Engineer: The target is the 16S rRNA (guanine(966)-N(2))-methyltransferase RsmD from Verrucomicrobiota.

Target sequence: MRISGGKARGIPLRSRKAQGLRPATEANRERLFSSIGDQVLQTRILDLFAGTGSYGLEGLSRGASHATFVEKNRKVSQVLCENIAGVLKSACLPTSAAKVIVRDVLNLLKSVPANPFDLIFLDPPYFELNDLKGQLFDRLLKNKFVHSDSLLIHECPAGESESPEGWQLVRTLGKAGKGSPIFHLFQKSN

Starting minibinder: HMTRAEQIDDRIEYLIELILVSYQFLADDPFDPGSEDGVDTVQDWTETIIKLIEELIALIEERRNL

Here is the predicted structure of the unmutated complex.
Amino acid sequence: MRISGGKARGIPLRSRKAQGLRPATEANRERLFSSIGDQVLQTRILDLFAGTGSYGLEGLSRGASHATFVEKNRKVSQVLCENIAGVLKSACLPTSAAKVIVRDVLNLLKSVPANPFDLIFLDPPYFELNDLKGQLFDRLLKNKFVHSDSLLIHECPAGESESPEGWQLVRTLGKAGKGSPIFHLFQKSN
Amino acid sequence: HMTRAEQIDDRIEYLIELILVSYQFLADDPFDPGSEDGVDTVQDWTETIIKLIEELIALIEERRNL
């Protein structure tokens, strides 16, 4: 897999095949970031369940100012750091543009960040239950990870369409065909 | 296409970046919320950084002898 656009276009992203993890395809990332367009510029990104870091790193390559990557598997986080280093070098970004947090996502979300994030990528393993999704969305709101203009991007299996309480679905990207992921873009409700 | 000197210089630059990214993880939040094994995590990253520094030193020595 490679960064699909921006200053680090073509930089390879290495993966460690951890159980239940799937890196985002280059084509799916290109489709998503083409739709987001200039909304990525100068944003603070939170990449939950980061894996290879493909979403946060694509955002940095395309003009985000900062990305925080959350990954609980220590060995996966080492590969993630290799990918970060390659992208930062290629995009001429300072080390401070990226932060890696080695923690369980639900545990991290019990904390309150110093500042909310503008873009939040949520790509948990598909085998996780709806209860996990509900807790993730609830904690993001209650613990001030987001603001009124934040965009939460959830990659999910085709057919899933429920909007969690407190969130408004503002866009869906992708086709309803089987085996193809869909992106649901949410914003905080009033 | 690249000379050995250029390959070494490129690898050194990458290693420095990787060491800094890895160190940032230790400096910012190695013991803090949700890490069930904060001490073990610090040990794993410290060992990784030491190996990266050892590779960096070896490359610097090779570069000096070119």

Analyst: All structures and effects here come from comparing computed models, not from measurement.

Engineer: The first candidate swaps binder Gln24 to Asn. What happens, given that the glutamine hydrogen-bonds to the backbone of target Ala98?

Analyst: Predicted affinity is about the same, so the starting design stays. Asn24 bonds to the backbone of target Thr95 instead, perhaps an even trade.

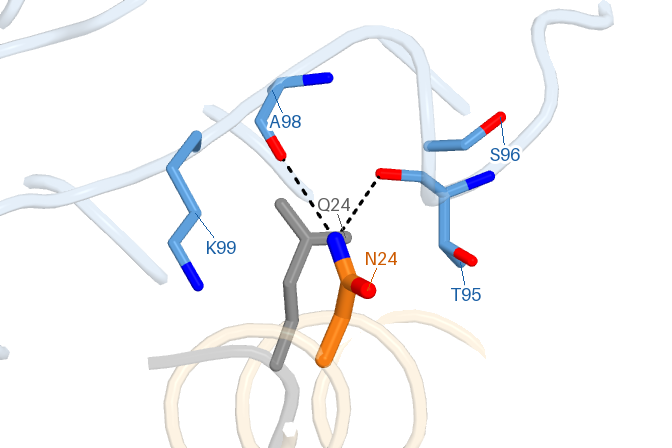
Gln24 to Asn, with the old side chain gray, the new one orange, and target Thr95, Ser96, Ala98 and Lys99 blue. These views use one predicted model apiece and draw its polar contacts as dashes; some don't hold up in repeat predictions, and the text doesn't count them.

Engineer: What about Phe25 to Met with Gly38 to Asp? The ring rests on target Val102, while the glycine has no steady partner.

Analyst: Predicted affinity is much higher, and both swaps carry forward. Met25 reaches target Val100 as well as Val102, so its flexible chain may fit this hydrophobic strand better. Asp38 makes no lasting contact in this model, but neither swap can be credited alone.

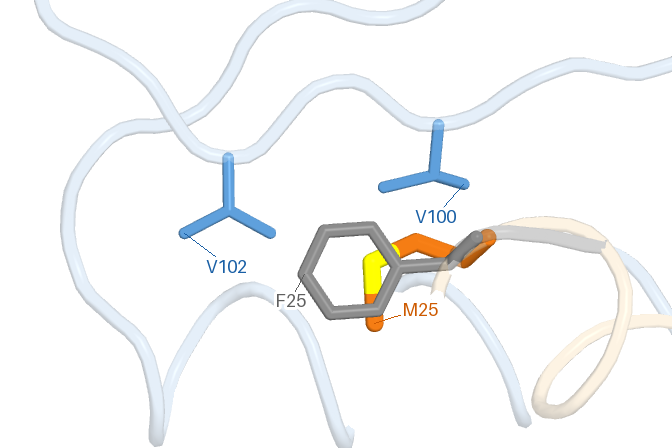
Phe25 to Met beside target Val100 and Val102.

Engineer: Next come Glu17 to Asp, Leu18 to Val and Val21 to Tyr. Together, the originals cover target Cys81, Glu82, Ile84, Ala85, Leu88 and Thr95.

Analyst: These are expected to reduce affinity sharply and are dropped. No reliable pose emerges. Tyrosine may be too bulky there, or the shorter side chains may lose their hold on the target helix.

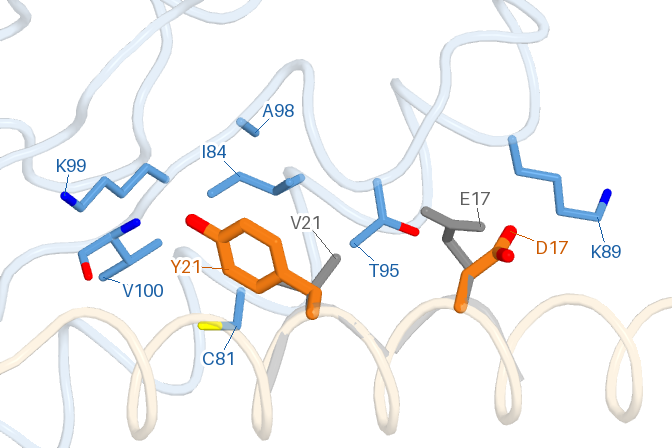
Val21 to Tyr and Glu17 to Asp, laid onto the earlier pose near target Cys81, Ile84, Lys89 and Thr95.

Engineer: And Glu17 to Phe alone? The glutamate lies against target Ala85 and Leu88 and hydrogen-bonds to Thr95.

Analyst: With higher predicted affinity, this becomes the best design so far. The ring meets target Ala85, Leu88, Lys89 and Thr95. Removing a carboxylate from this largely nonpolar patch may be what helps.

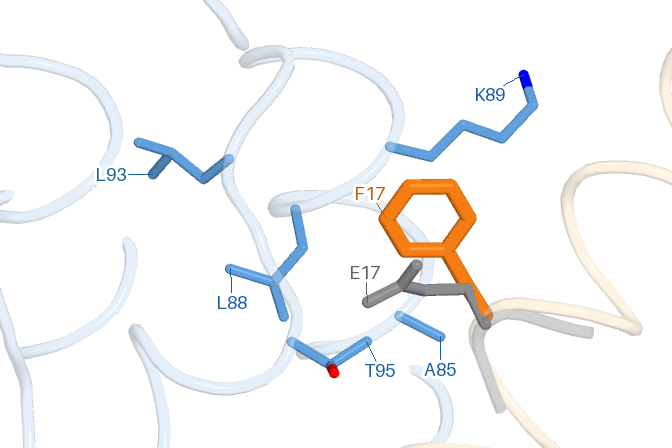
Glu17 to Phe among target Ala85, Leu88, Lys89 and Thr95.

Engineer: How do Glu13 to Asn, Leu20 to Ile and Asp40 to Arg fare? Glu13 touches target Lys89, Leu20 touches target Thr95, and Asp40 grazes target Arg74.

Analyst: Predicted affinity is lower, so none is kept. All three retain their partners, and although binder Met25 loses target Cys81, the contacts offer no clear cause.

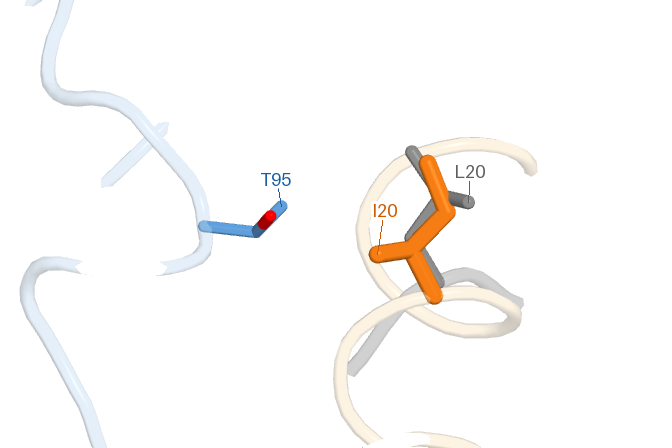
Leu20 to Ile next to target Thr95.

Engineer: Suppose we swap Phe17 to Gln, replacing the ring that spans target Ala85, Leu88, Lys89 and Thr95?

Analyst: That is expected to reduce affinity, so Phe17 stays. Gln17 touches only target Ala85, plus Thr95 through a hydrogen bond. Like glutamate, it may hold a polar tip too close to the nonpolar patch.

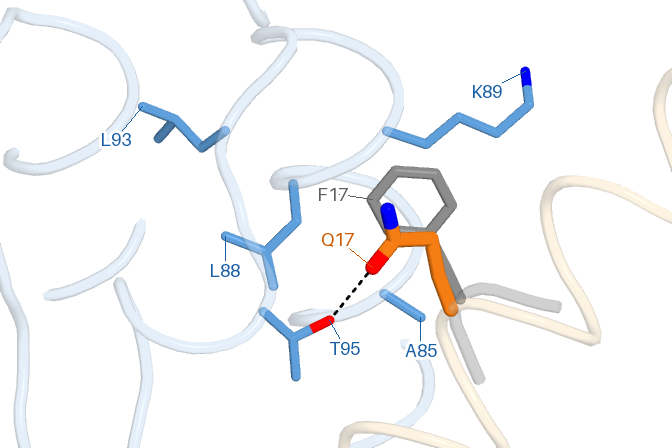
Phe17 to Gln facing target Ala85, Leu88, Lys89 and Thr95.

Engineer: In the binder's loop, Asp29 only brushes target Arg103. What does Asp29 to Phe do?

Analyst: It gives far higher predicted affinity and is adopted. Phe29 settles against target Arg74 and Val102, and binder Gln24 gains a hydrogen bond to the backbone of target Val100. Burying the ring probably outweighs the salt bridge lost between binder Asp44 and target Arg74.

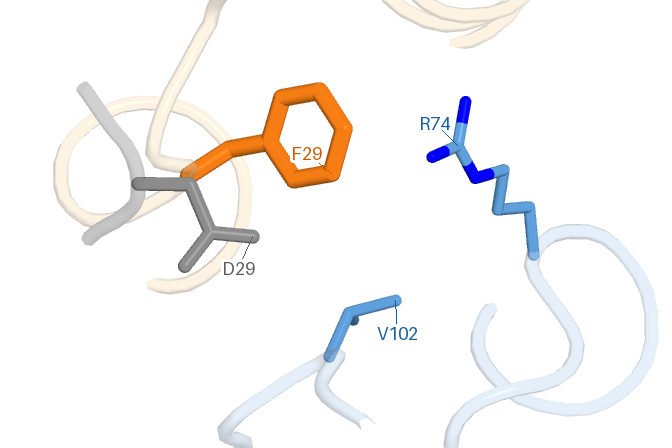
Asp29 to Phe near target Arg74 and Val102, with the old binder laid onto the new pose.

Engineer: Now take Phe17 to Arg, Asp37 to Gln and Asp44 to Glu. Phe17 covers the patch around target Leu88, Asp37 has a backbone hydrogen bond with target Arg74, and Asp44 skims target Gln78.

Analyst: The trio is expected to enhance affinity and carries forward. Arg17 keeps the ring's partners, plausibly through its long hydrocarbon stem. Gln37 retains the backbone bond and also leans on target Arg74, while Glu44 forms a salt bridge with target Lys75. Their separate contributions are unclear.

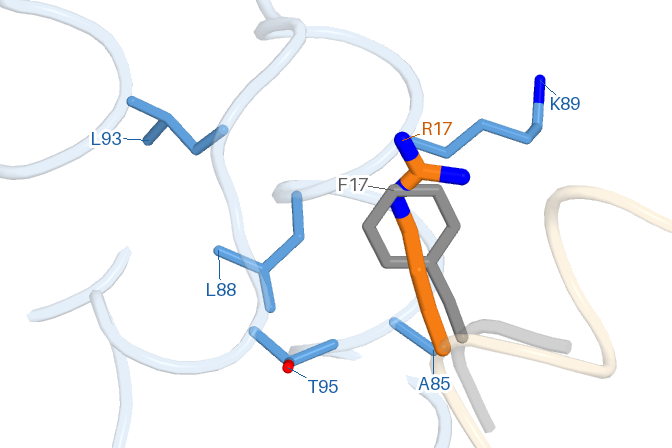
Phe17 to Arg alongside target Ala85, Leu88, Lys89 and Thr95.

Engineer: Binder Asp28 forms a salt bridge with target Lys99. What follows from Asp28 to Arg?

Analyst: Predicted affinity is much lower, and Asp28 remains. Arg28 still touches target Lys99, but two positive charges now sit together, likely turning attraction into repulsion. Binder Gln24 also loses its bond to target Val100.

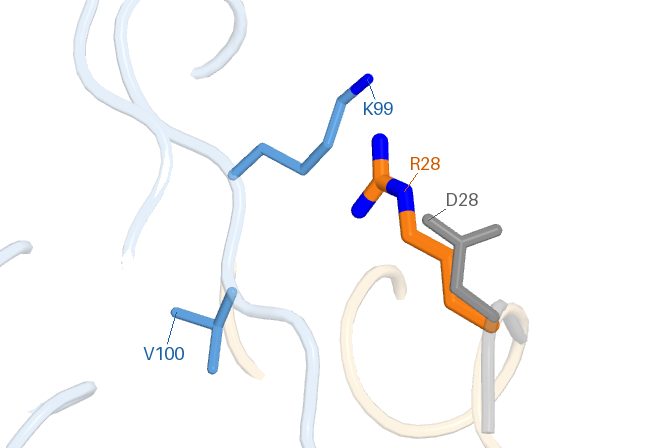
Asp28 to Arg by target Lys99 and Val100.

Engineer: And Asp38 to Gln? In the best design so far, that aspartate has a salt bridge with target Arg74.

Analyst: This is expected to reduce affinity greatly, so Asp38 is retained. The pose is too uncertain for contacts to be read, but a neutral amide presumably cannot replace the charge pairing.

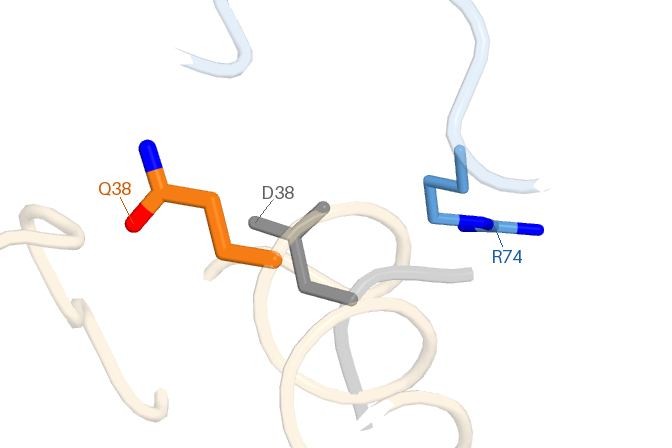
Asp38 to Gln with target Arg74.

Engineer: What about Ser22 to Trp plus Gln24 to Trp? The serine hardly reaches target Cys81, while the glutamine touches target Lys99 and bonds to the Val100 backbone.

Analyst: The pair has lower predicted affinity and is set aside. Trp22 lies against target Gln78 and Cys81, but Trp24 finds no stable partner, and binder Val21, Met25 and Trp45 lose some packing. The missing backbone bond or the added bulk could be responsible.

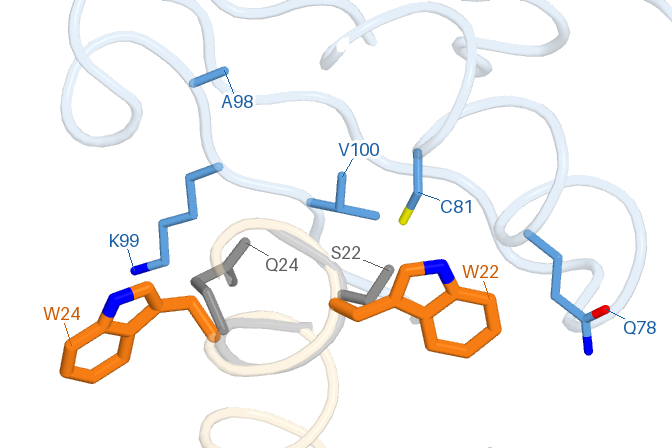
Gln24 to Trp and Ser22 to Trp, with target Gln78, Cys81, Lys99 and Val100.

Engineer: Consider Val21 to Ile with Glu44 to Asp. The valine contacts target Cys81, Ile84 and Thr95, and the glutamate pairs with target Lys75.

Analyst: Predicted affinity is essentially unchanged, so the best design so far stands. Ile21 additionally reaches target Leu88 and Ala98, and Asp44 keeps the salt bridge. Both swaps seem to preserve the chemistry that matters.

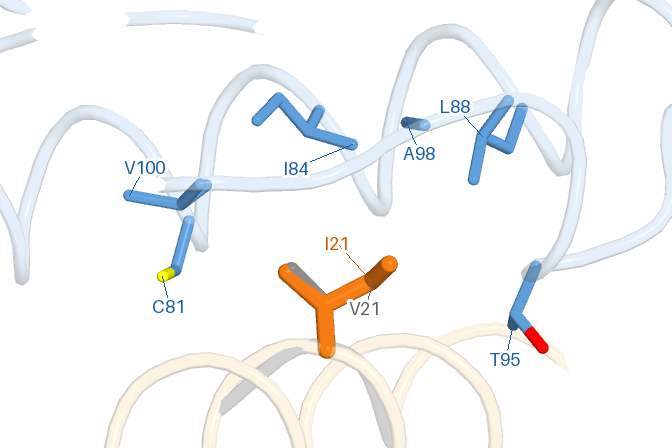
Val21 to Ile amid target Cys81, Ile84, Leu88, Thr95 and Ala98.

Engineer: How about Pro30 to Leu and Trp45 to Leu? The proline sits on target Arg103, and the tryptophan spans target Arg74, Gln78 and Val102.

Analyst: Predicted affinity comes out lower, and neither is adopted. Leu30 has no steady contact, and Leu45 holds only target Gln78. Binder Asp32 and Gly34 pick up target Arg103, apparently without making up for the broad aromatic ring or the proline's rigidity.

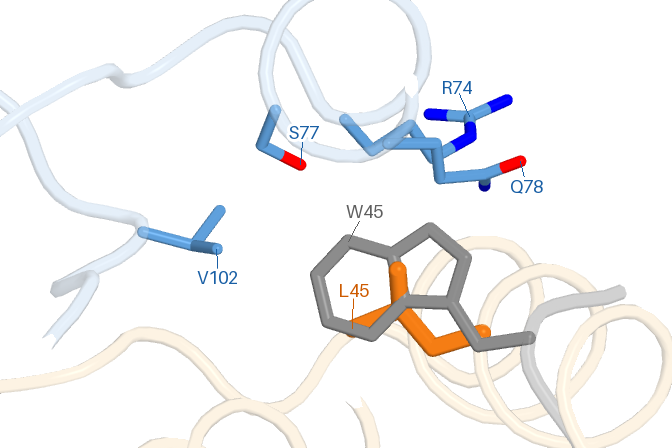
Trp45 to Leu near target Arg74, Ser77, Gln78 and Val102.

Engineer: And Ser22 to Ala with Glu44 to Leu? Ser22 grazes target Cys81, and Glu44 has its salt bridge to target Lys75.

Analyst: They are expected to reduce affinity, so both are left out. Ala22 makes the same marginal contact, while Leu44 rests on target Gln78. The lost salt bridge is the likelier cause, though it is not isolated.

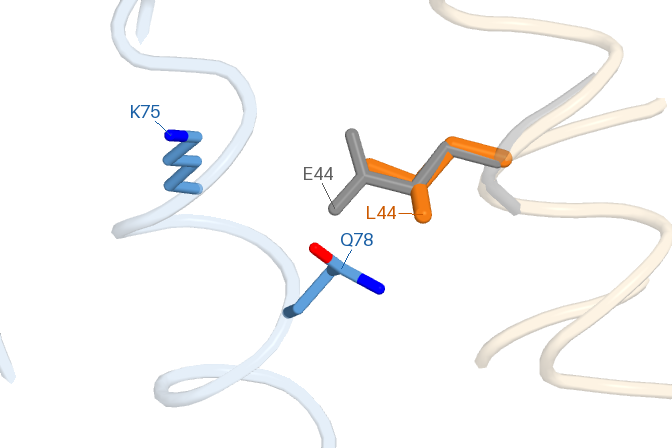
Glu44 to Leu beside target Lys75 and Gln78.

Engineer: What does Arg17 to Ala do? The arginine runs along target Ala85, Leu88, Lys89 and Thr95.

Analyst: Predicted affinity holds about level, and Arg17 stays. Ala17 touches only target Ala85, so arginine's wider packing seems to add little overall. Avoiding a poorly placed polar group may matter more here.

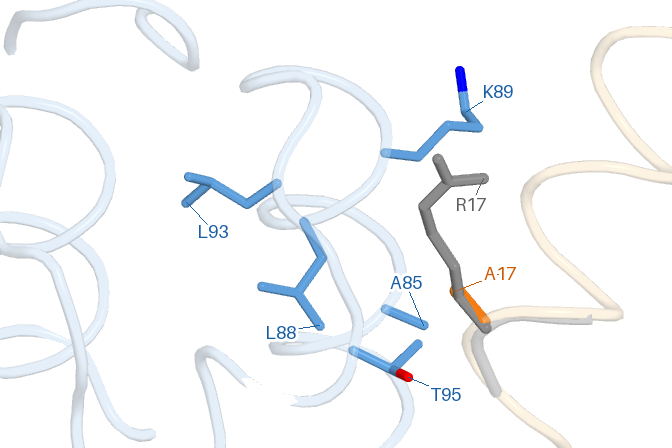
Arg17 to Ala opposite target Ala85, Leu88, Lys89 and Thr95.

Engineer: Which candidate is best overall?

Analyst: The one carrying Arg17, Met25, Phe29, Gln37, Asp38 and Glu44. Its interface is confidently modelled, and its predicted affinity is far higher than the starting design's.

Its sequence: HMTRAEQIDDRIEYLIRLILVSYQMLADFPFDPGSEQDVDTVQEWTETIIKLIEELIALIEERRNL

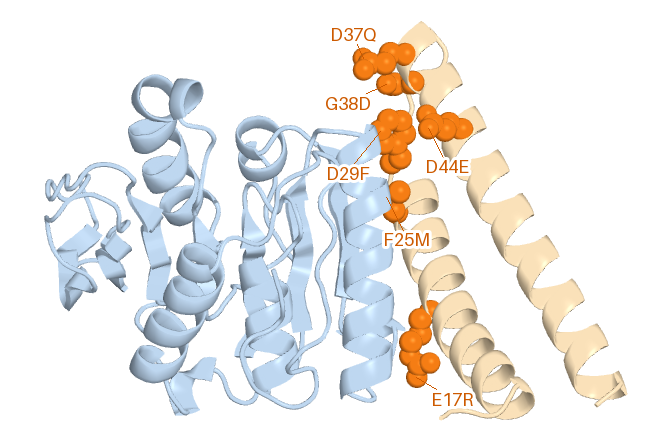
The whole final complex, with the target pale blue, the binder pale orange, and side chains that differ from the start as orange spheres.

Engineer: So what does this target want from a binder?

Analyst: The predictions favor hydrophobic packing flanked by acids. On the binder, they favor an aromatic ring at 29, with Met25 and Trp45 beside it around target Val102. Leu18 and a compact aliphatic residue at 21 cover the target helix near Cys81, and binder Gln24 bonds to the neighboring strand's backbone. Acids at binder positions 28, 38 and probably 44 suit target Lys99, Arg74 and Lys75, respectively. Binder position 17 accepts Phe, Arg or Ala, while Glu and Gln fare less well.

The clearest things to avoid are reversing the charge at binder position 28 and neutralizing it at 38. Bulky aromatics at 21, 22 and 24, and leucines at 30 and 45, also look unfavorable, though that evidence comes only from combined swaps.